# Designing a minibinder against a putative cytoplasmic protein from Desulfobacca

A single tryptophan stands out in this putative cytoplasmic protein from Desulfobacca, lying in a helix that also carries neighbouring phenylalanines. The binder is a helical protein of 92 residues.

Target sequence: MIQKTVEDLAATVLSLDEDGLAKQLKHYKKIMEDFSPTPEWEKAVIAFFLINGVRVKNNLMDAQSRRNNLFQFSQPDPHRQQTRLRVVK

Starting binder: SNNLSDEEAEERRDNRIFMIVLERIMFRLFDELIDLLKDEPDLSNDEVKEIMEKKATESFEKAAREHGKAFTPYQARLAIEKYKAALDVILN

Computed backbone of the complex, before any changes:
Amino acid sequence: MIQKTVEDLAATVLSLDEDGLAKQLKHYKKIMEDFSPTPEWEKAVIAFFLINGVRVKNNLMDAQSRRNNLFQFSQPDPHRQQTRLRVVK
Amino acid sequence: SNNLSDEEAEERRDNRIFMIVLERIMFRLFDELIDLLKDEPDLSNDEVKEIMEKKATESFEKAAREHGKAFTPYQARLAIEKYKAALDVILN
């Protein structure tokens, strides 16, 4: 069931720290890149949106003092080129 | 276009376009969410969800009209559903 899948993903993703989120994002992006209208692919799309959304939410809370535009750095830890995120801002 | 058939080569190109379009819209929607929360701090979570779900629906449906082969109406519906699910978690 799609609803149960979302609930399971949410529980997992909300329990992860940034390292865990980054690893899961990489995993699901690989699945998404090979488009297939399968439940596994659909789960990967859900996970992709959820993980990126949680990371955005975490950055909002982290920047609550002064760093509203943290994404404009374009390099959270190991990434030198996160241009898509920076360009949006 | 090594030894891939024309059909296989086209599929890989379409998958690449799909990912670019999906990722672009996704980042734009979350950036707009950040701006909405900053610009309208008095909105309830339900009001924010309604606004962002409408924006997501419009964005993904437009992508399906513009990229129909690489970003189909079926894919747009899936993307909208998954965005709504993620948004619900993010705001609650």

All structures and binding changes here come from computation, not from laboratory measurement. Each step edits the current lead, the best design so far, and is compared with it.

## 1. Glu23→Asp and Phe27→Leu

Carrying Glu23→Asp and Phe27→Leu, the binder is predicted to be weaker than the starting design. Both edits shrink side chains in its first helix. Neither design docks reliably, so contacts cannot explain the loss.

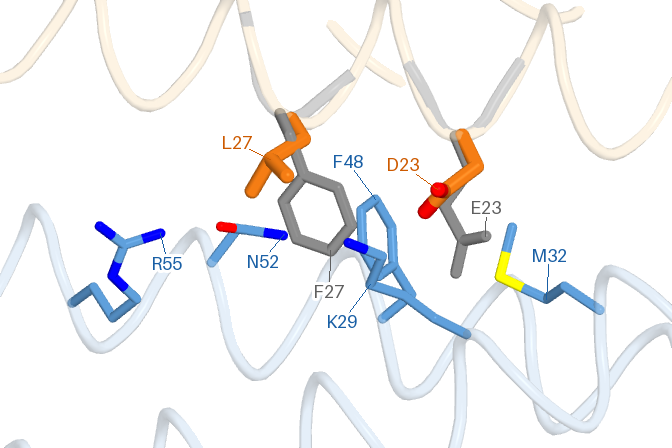
Glu23→Asp and Phe27→Leu near target Lys29, Phe48 and Asn52, with the old binder overlaid on the new pose (old side chains gray, new orange, target blue). The close-ups each come from a single predicted structure, whose polar contacts are dashed; the description keeps to bonds found in a majority of the models.

## 2. Asn15→Arg and Glu23→Asp

For Asn15→Arg with Glu23→Asp, the prediction is a regression. The first helix gains a positive charge and its acid is shortened, but the placement stays uncertain and neither edit can be singled out.

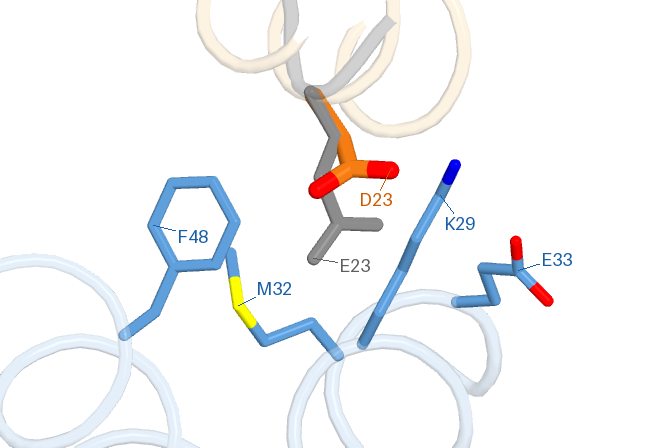
Glu23→Asp near target Lys29, Met32, Glu33 and Phe48, with the old binder overlaid on the new pose.

## 3. Phe18→Tyr

The binder bearing Phe18→Tyr is expected to engage the target less tightly than the current lead. The edit adds a hydroxyl to a first-helix ring, with no dependable pose to interpret.

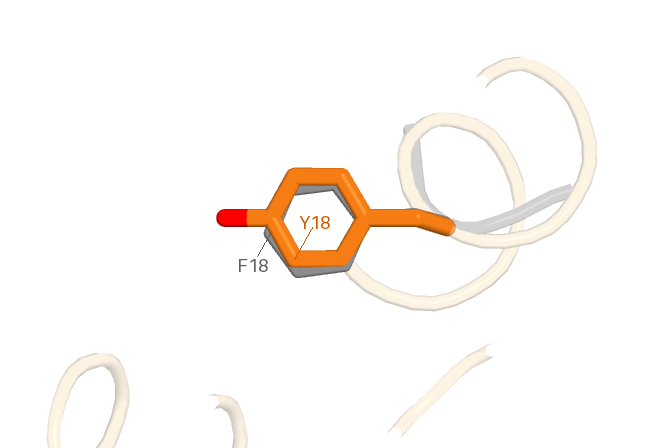
Phe18→Tyr, with the old binder overlaid on the new pose and no target residue close enough to draw.

## 4. Leu22→Phe and Tyr83→Phe

When Leu22→Phe and Tyr83→Phe are introduced, the modelled complex is weaker. The first helix gains a ring and the third loses a hydroxyl, and docking remains unresolved.

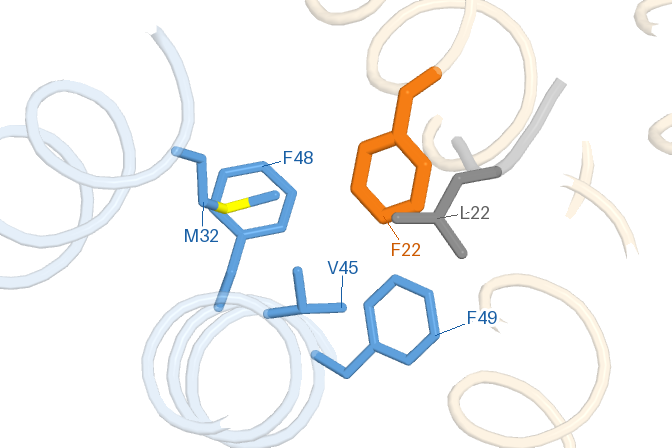
Leu22→Phe near target Met32, Val45, Phe48 and Phe49.

## 5. Gln75→Asn

Swapping in Gln75→Asn should, by prediction, leave a weaker binder. This third-helix amide becomes one carbon shorter, but there are no trustworthy contacts to compare.

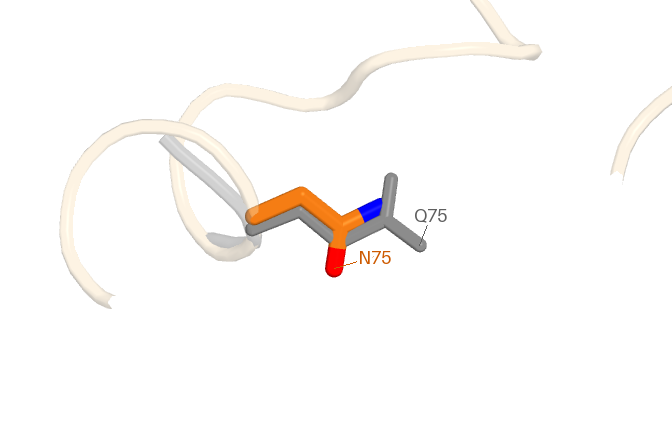
Gln75→Asn, with the old binder overlaid on the new pose and no target residue in range.

## 6. Glu23→Ile

Carrying Glu23→Ile, the binder is computed to be weaker than the current lead. A branched hydrocarbon replaces the acid, and the binder still finds no settled position.

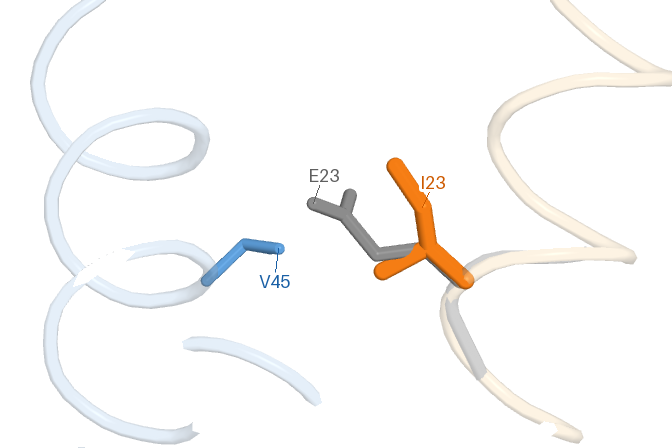
Glu23→Ile near target Val45, with the old binder overlaid on the new pose.

## 7. Ile90→Pro

For Ile90→Pro, the predicted result is a regression. Proline lacks the backbone NH that a helix needs and may fray the end of the third helix, though no reliable pose confirms this. The starting design remains the current lead.

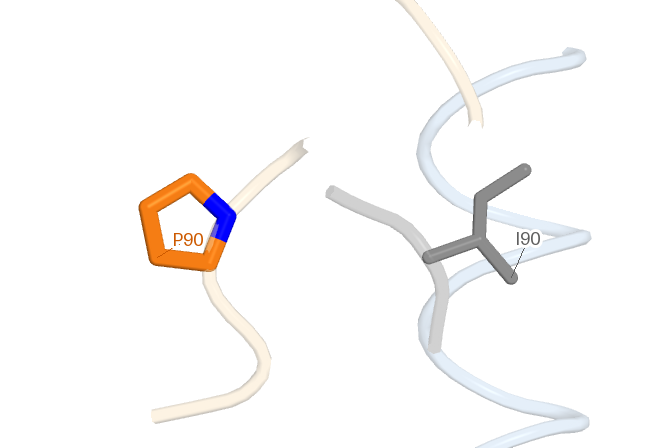
Ile90→Pro, with the old binder overlaid on the new pose and no target residue nearby.

## 8. Leu78→Val

The binder bearing Leu78→Val is predicted to engage the target far more tightly. A credible pose appears, with this third-helix valine resting against target Trp41, Glu42 and Val45. Its shorter side chain plausibly lets the two helices sit closer together. Val78 is carried forward.

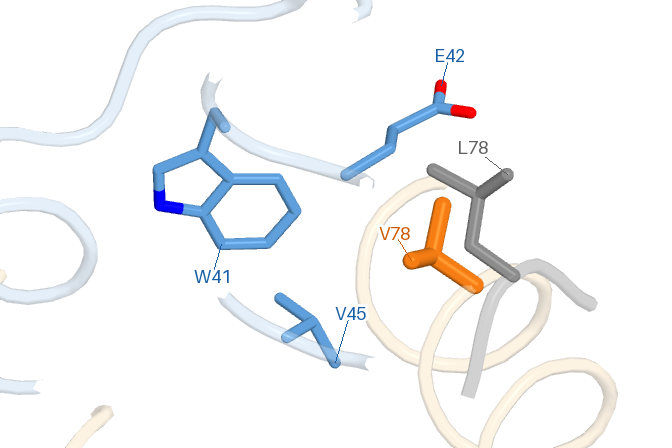
Leu78→Val with target Trp41, Glu42 and Val45.

## 9. Glu23→Phe

When Glu23→Phe is introduced, the computed complex is much weaker. In the current lead, Glu23 forms a salt bridge with target Lys29 and lies against Phe48. Phenylalanine cannot pair with the lysine, and the pose becomes unreliable. The earlier losses with isoleucine and aspartate (the latter only in paired edits) fit a need for both glutamate's charge and its reach.

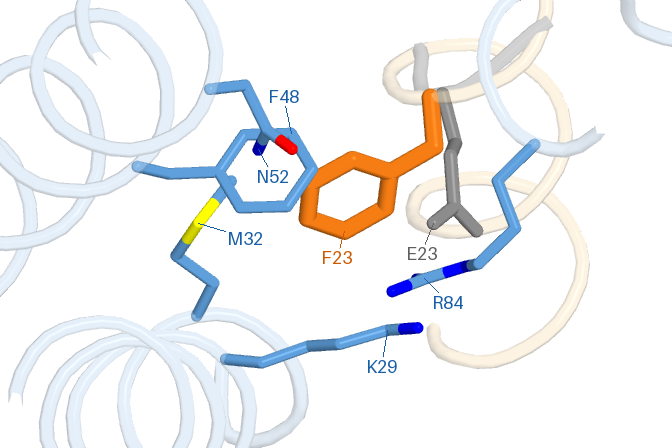
Glu23→Phe overlaid on the earlier pose, near target Lys29, Met32 and Phe48.

## 10. Met26→Ala and Leu87→Val

Swapping in Met26→Ala and Leu87→Val gives a binder predicted to be stronger. In the first helix, Met26 touches target Phe48, Phe49 and Asn52, while alanine keeps only the rings. Position 87, in the third helix, makes no lasting target contact either way.

The binder shifts, bringing its Phe30 onto target Phe49 and easing its Phe27 away from Asn52. Less bulk may allow better seating, but the credit cannot be divided. Both edits are kept.

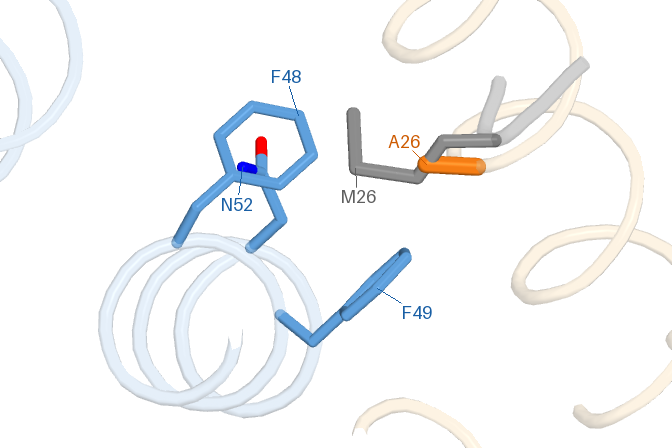
Met26→Ala with target Phe48, Phe49 and Asn52.

## 11. Val78→Leu

Carrying Val78→Leu, the binder is expected to be far weaker than the current lead. The restored leucine keeps target Trp41 but loses Glu42 and Val45. Binder Tyr74 also loses its hydrogen bond to Glu42, while binder Leu22 and Gln75 come off target Met32 and Trp41, respectively. This supports the idea that leucine props the interface apart.

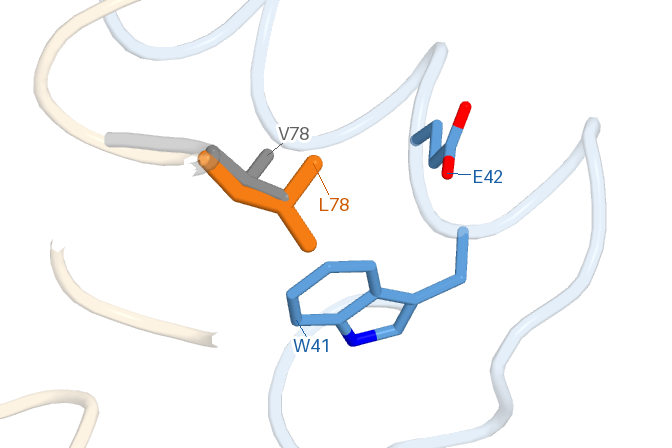
Val78→Leu near target Trp41 and Glu42, with the old binder overlaid on the new pose.

## 12. Phe27→Asp

For Phe27→Asp, the prediction is a large regression. Phe27 only grazes target Asn52, yet with aspartate the binder no longer docks convincingly. That faint contact hardly explains the loss. Aspartate's charge or its poor helix-forming tendency may be responsible.

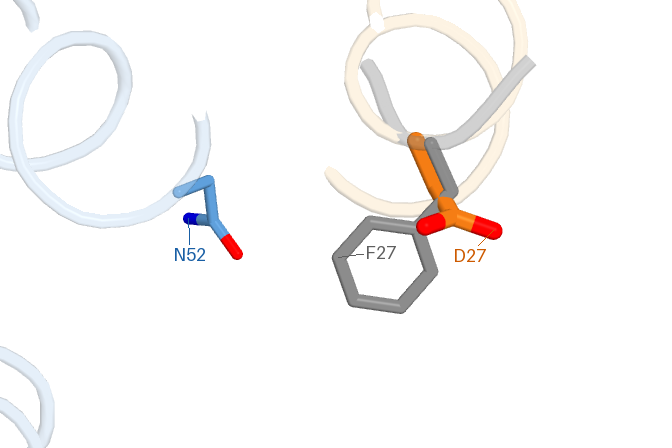
Phe27→Asp overlaid on the earlier pose, beside target Asn52.

## 13. Val89→Leu

The binder bearing Val89→Leu is modelled as engaging the target less tightly. Near the end of the third helix, valine meets target Ala10 and Leu50, whereas leucine retains only Leu50. Both are hydrophobic, so shape is the likely difference.

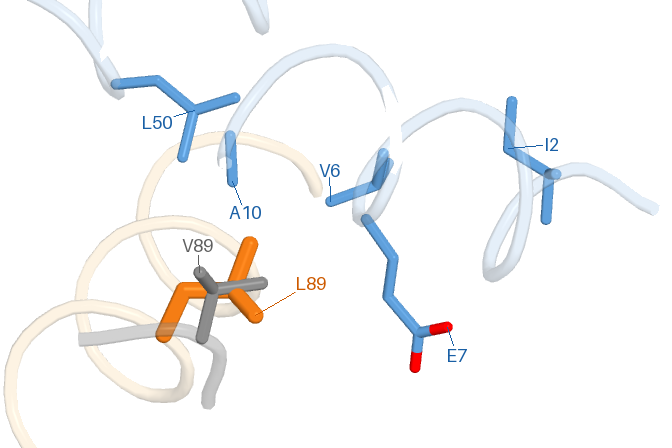
Val89→Leu near target Val6, Ala10 and Leu50.

## 14. Phe30→Met and Ala79→Leu

When Phe30→Met and Ala79→Leu are introduced, the predicted complex is far weaker. Phe30 covers target Phe49, Asn52, Gly53 and Val56, and methionine gives up Phe49. In the third helix, Ala79 sits against that same ring, while leucine merely brushes it, Trp41 and Val45.

The binder moves and gains contacts, including a salt bridge from its Lys82 to target Glu42. However, its Tyr74 loses target Pro37 and the hydrogen bond to Glu42, and its Gln75 leaves Trp41. Either edit could be spoiling the fit around Phe49.

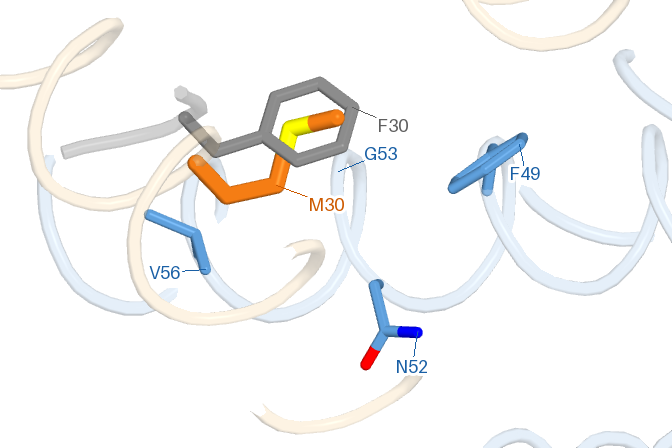
Phe30→Met with target Phe49, Asn52, Gly53 and Val56.

## 15. Phe60→Trp

Swapping in Phe60→Trp leaves a much weaker binder in the prediction. This second-helix position touches target Phe49 with either ring. Binder Phe27 gains contact with Asn52, while Ala26 loses Phe48. The larger ring may disturb the binder's own packing, though these small changes do not clearly explain so large a loss.

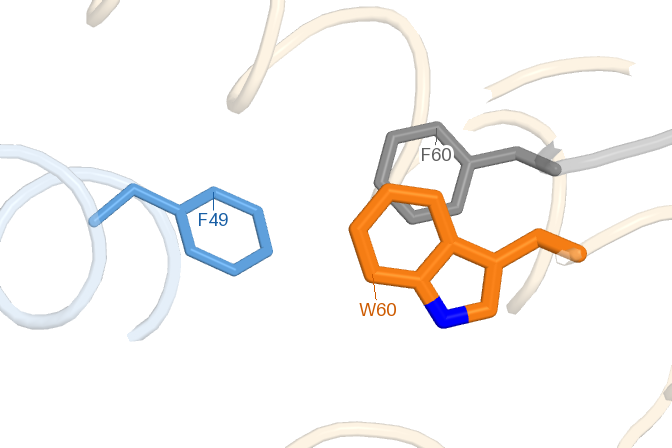
Phe60→Trp beside target Phe49.

## 16. Phe30→Pro and Tyr83→Leu

Carrying Phe30→Pro and Tyr83→Leu, the binder is computed to be far weaker than the current lead. Both original rings lie against target Phe49, and the variant has no dependable pose. Lost aromatic packing and a proline within the first helix are both plausible causes.

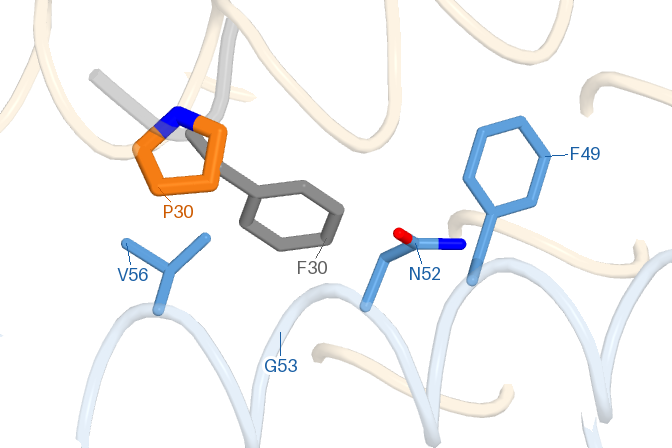
Phe30→Pro overlaid on the earlier pose, near target Phe49, Asn52, Gly53 and Val56.

## 17. Lys82→Gly

For Lys82→Gly, the predicted result is a large improvement. In the third helix, lysine lies across target Glu42, Val45, Ile46 and Phe49, whereas glycine only skims Ile46 and Phe49. Binder Tyr74 now packs against Glu42, and Val89 reaches target Leu14 and makes a backbone hydrogen bond to Lys57. Binder Met19 leaves Lys29, and Ala86 and Val89 leave Leu50.

Glycine usually destabilizes helices, but removing a long, charged side chain from this largely hydrophobic patch probably permits a closer fit. Gly82 joins the current lead.

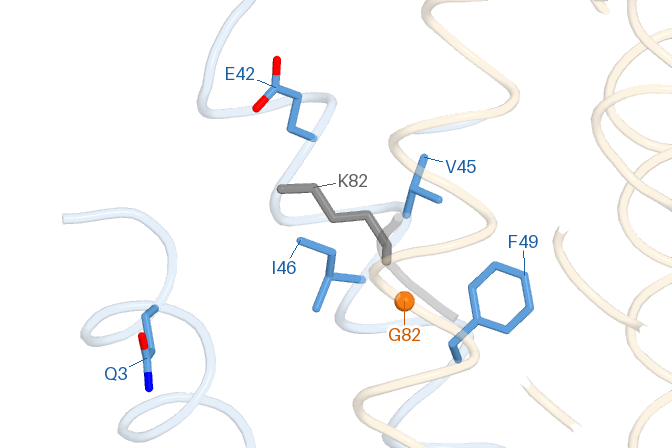
Lys82→Gly with target Glu42, Val45, Ile46 and Phe49.

## 18. Glu81→Arg

The binder bearing Glu81→Arg is expected to engage the target about as tightly as the current lead. Both side chains at this third-helix position rest on target Ile46, suggesting that their carbon stems matter more than their charge. The edit is not kept.

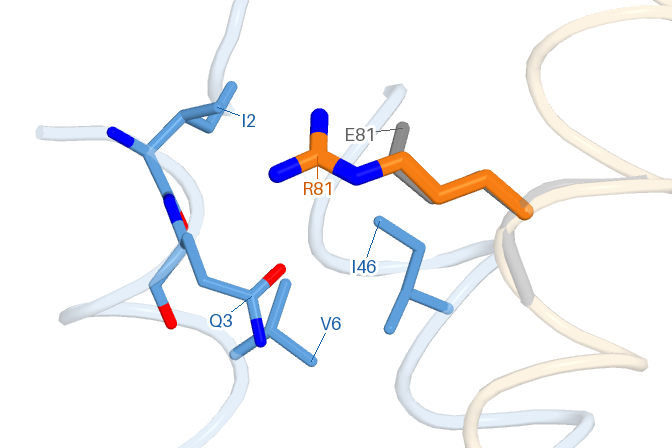
Glu81→Arg near target Ile2, Gln3, Val6 and Ile46.

## 19. Phe27→His

When Phe27→His is introduced, the modelled complex is essentially no different. Phenylalanine now leans on target Asn52, and histidine touches it more lightly. Given the result with aspartate, a largely uncharged ring may be enough here. Phe27 stays.

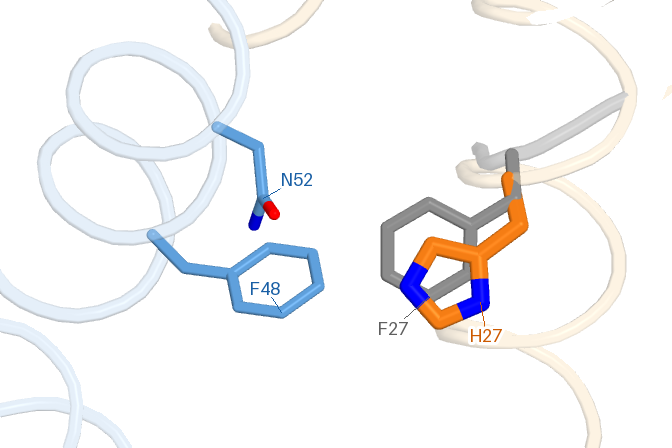
Phe27→His near target Phe48 and Asn52.

## The best design and what the target wants

The best design comes from step 17 and combines Met26→Ala, Leu78→Val, Lys82→Gly and Leu87→Val. It has a confidently modelled interface and is predicted to bind far better than the starting design.

Final binder: SNNLSDEEAEERRDNRIFMIVLERIAFRLFDELIDLLKDEPDLSNDEVKEIMEKKATESFEKAAREHGKAFTPYQARVAIEGYKAAVDVILN

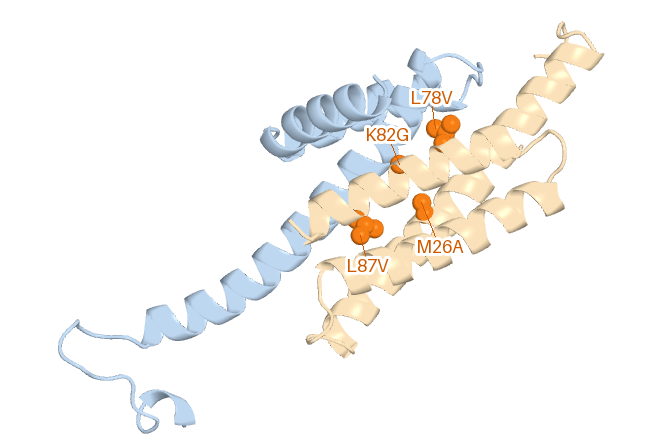
The whole final complex, with the target pale blue, the binder pale orange and side chains that differ from the start as orange spheres.

The predictions favor close hydrophobic packing along the target helix that carries Trp41 and Phe49. Binder Phe30, Phe60 and Tyr83 surround Phe49 with rings, joined by Leu22 and the small Ala26, Ala79 and Ala86. Binder Phe18, Tyr74, Gln75 and Val78 cover Trp41. The clearest gains come from making room, with valine at binder position 78 and glycine at 82.

At the edges, the predictions favor binder Glu23 pairing with target Lys29, Tyr74 hydrogen bonding to Glu42, and a compact valine at 89. Position 81 tolerates either glutamate or arginine, and 27 accepts phenylalanine or histidine. They argue against extra bulk at 60, 78 or 89, aspartate at 27, replacing Glu23, and proline in the contacting helices. The rings at 30 and 83 and the alanine at 79 also look worth keeping, although they are only ever changed in paired edits.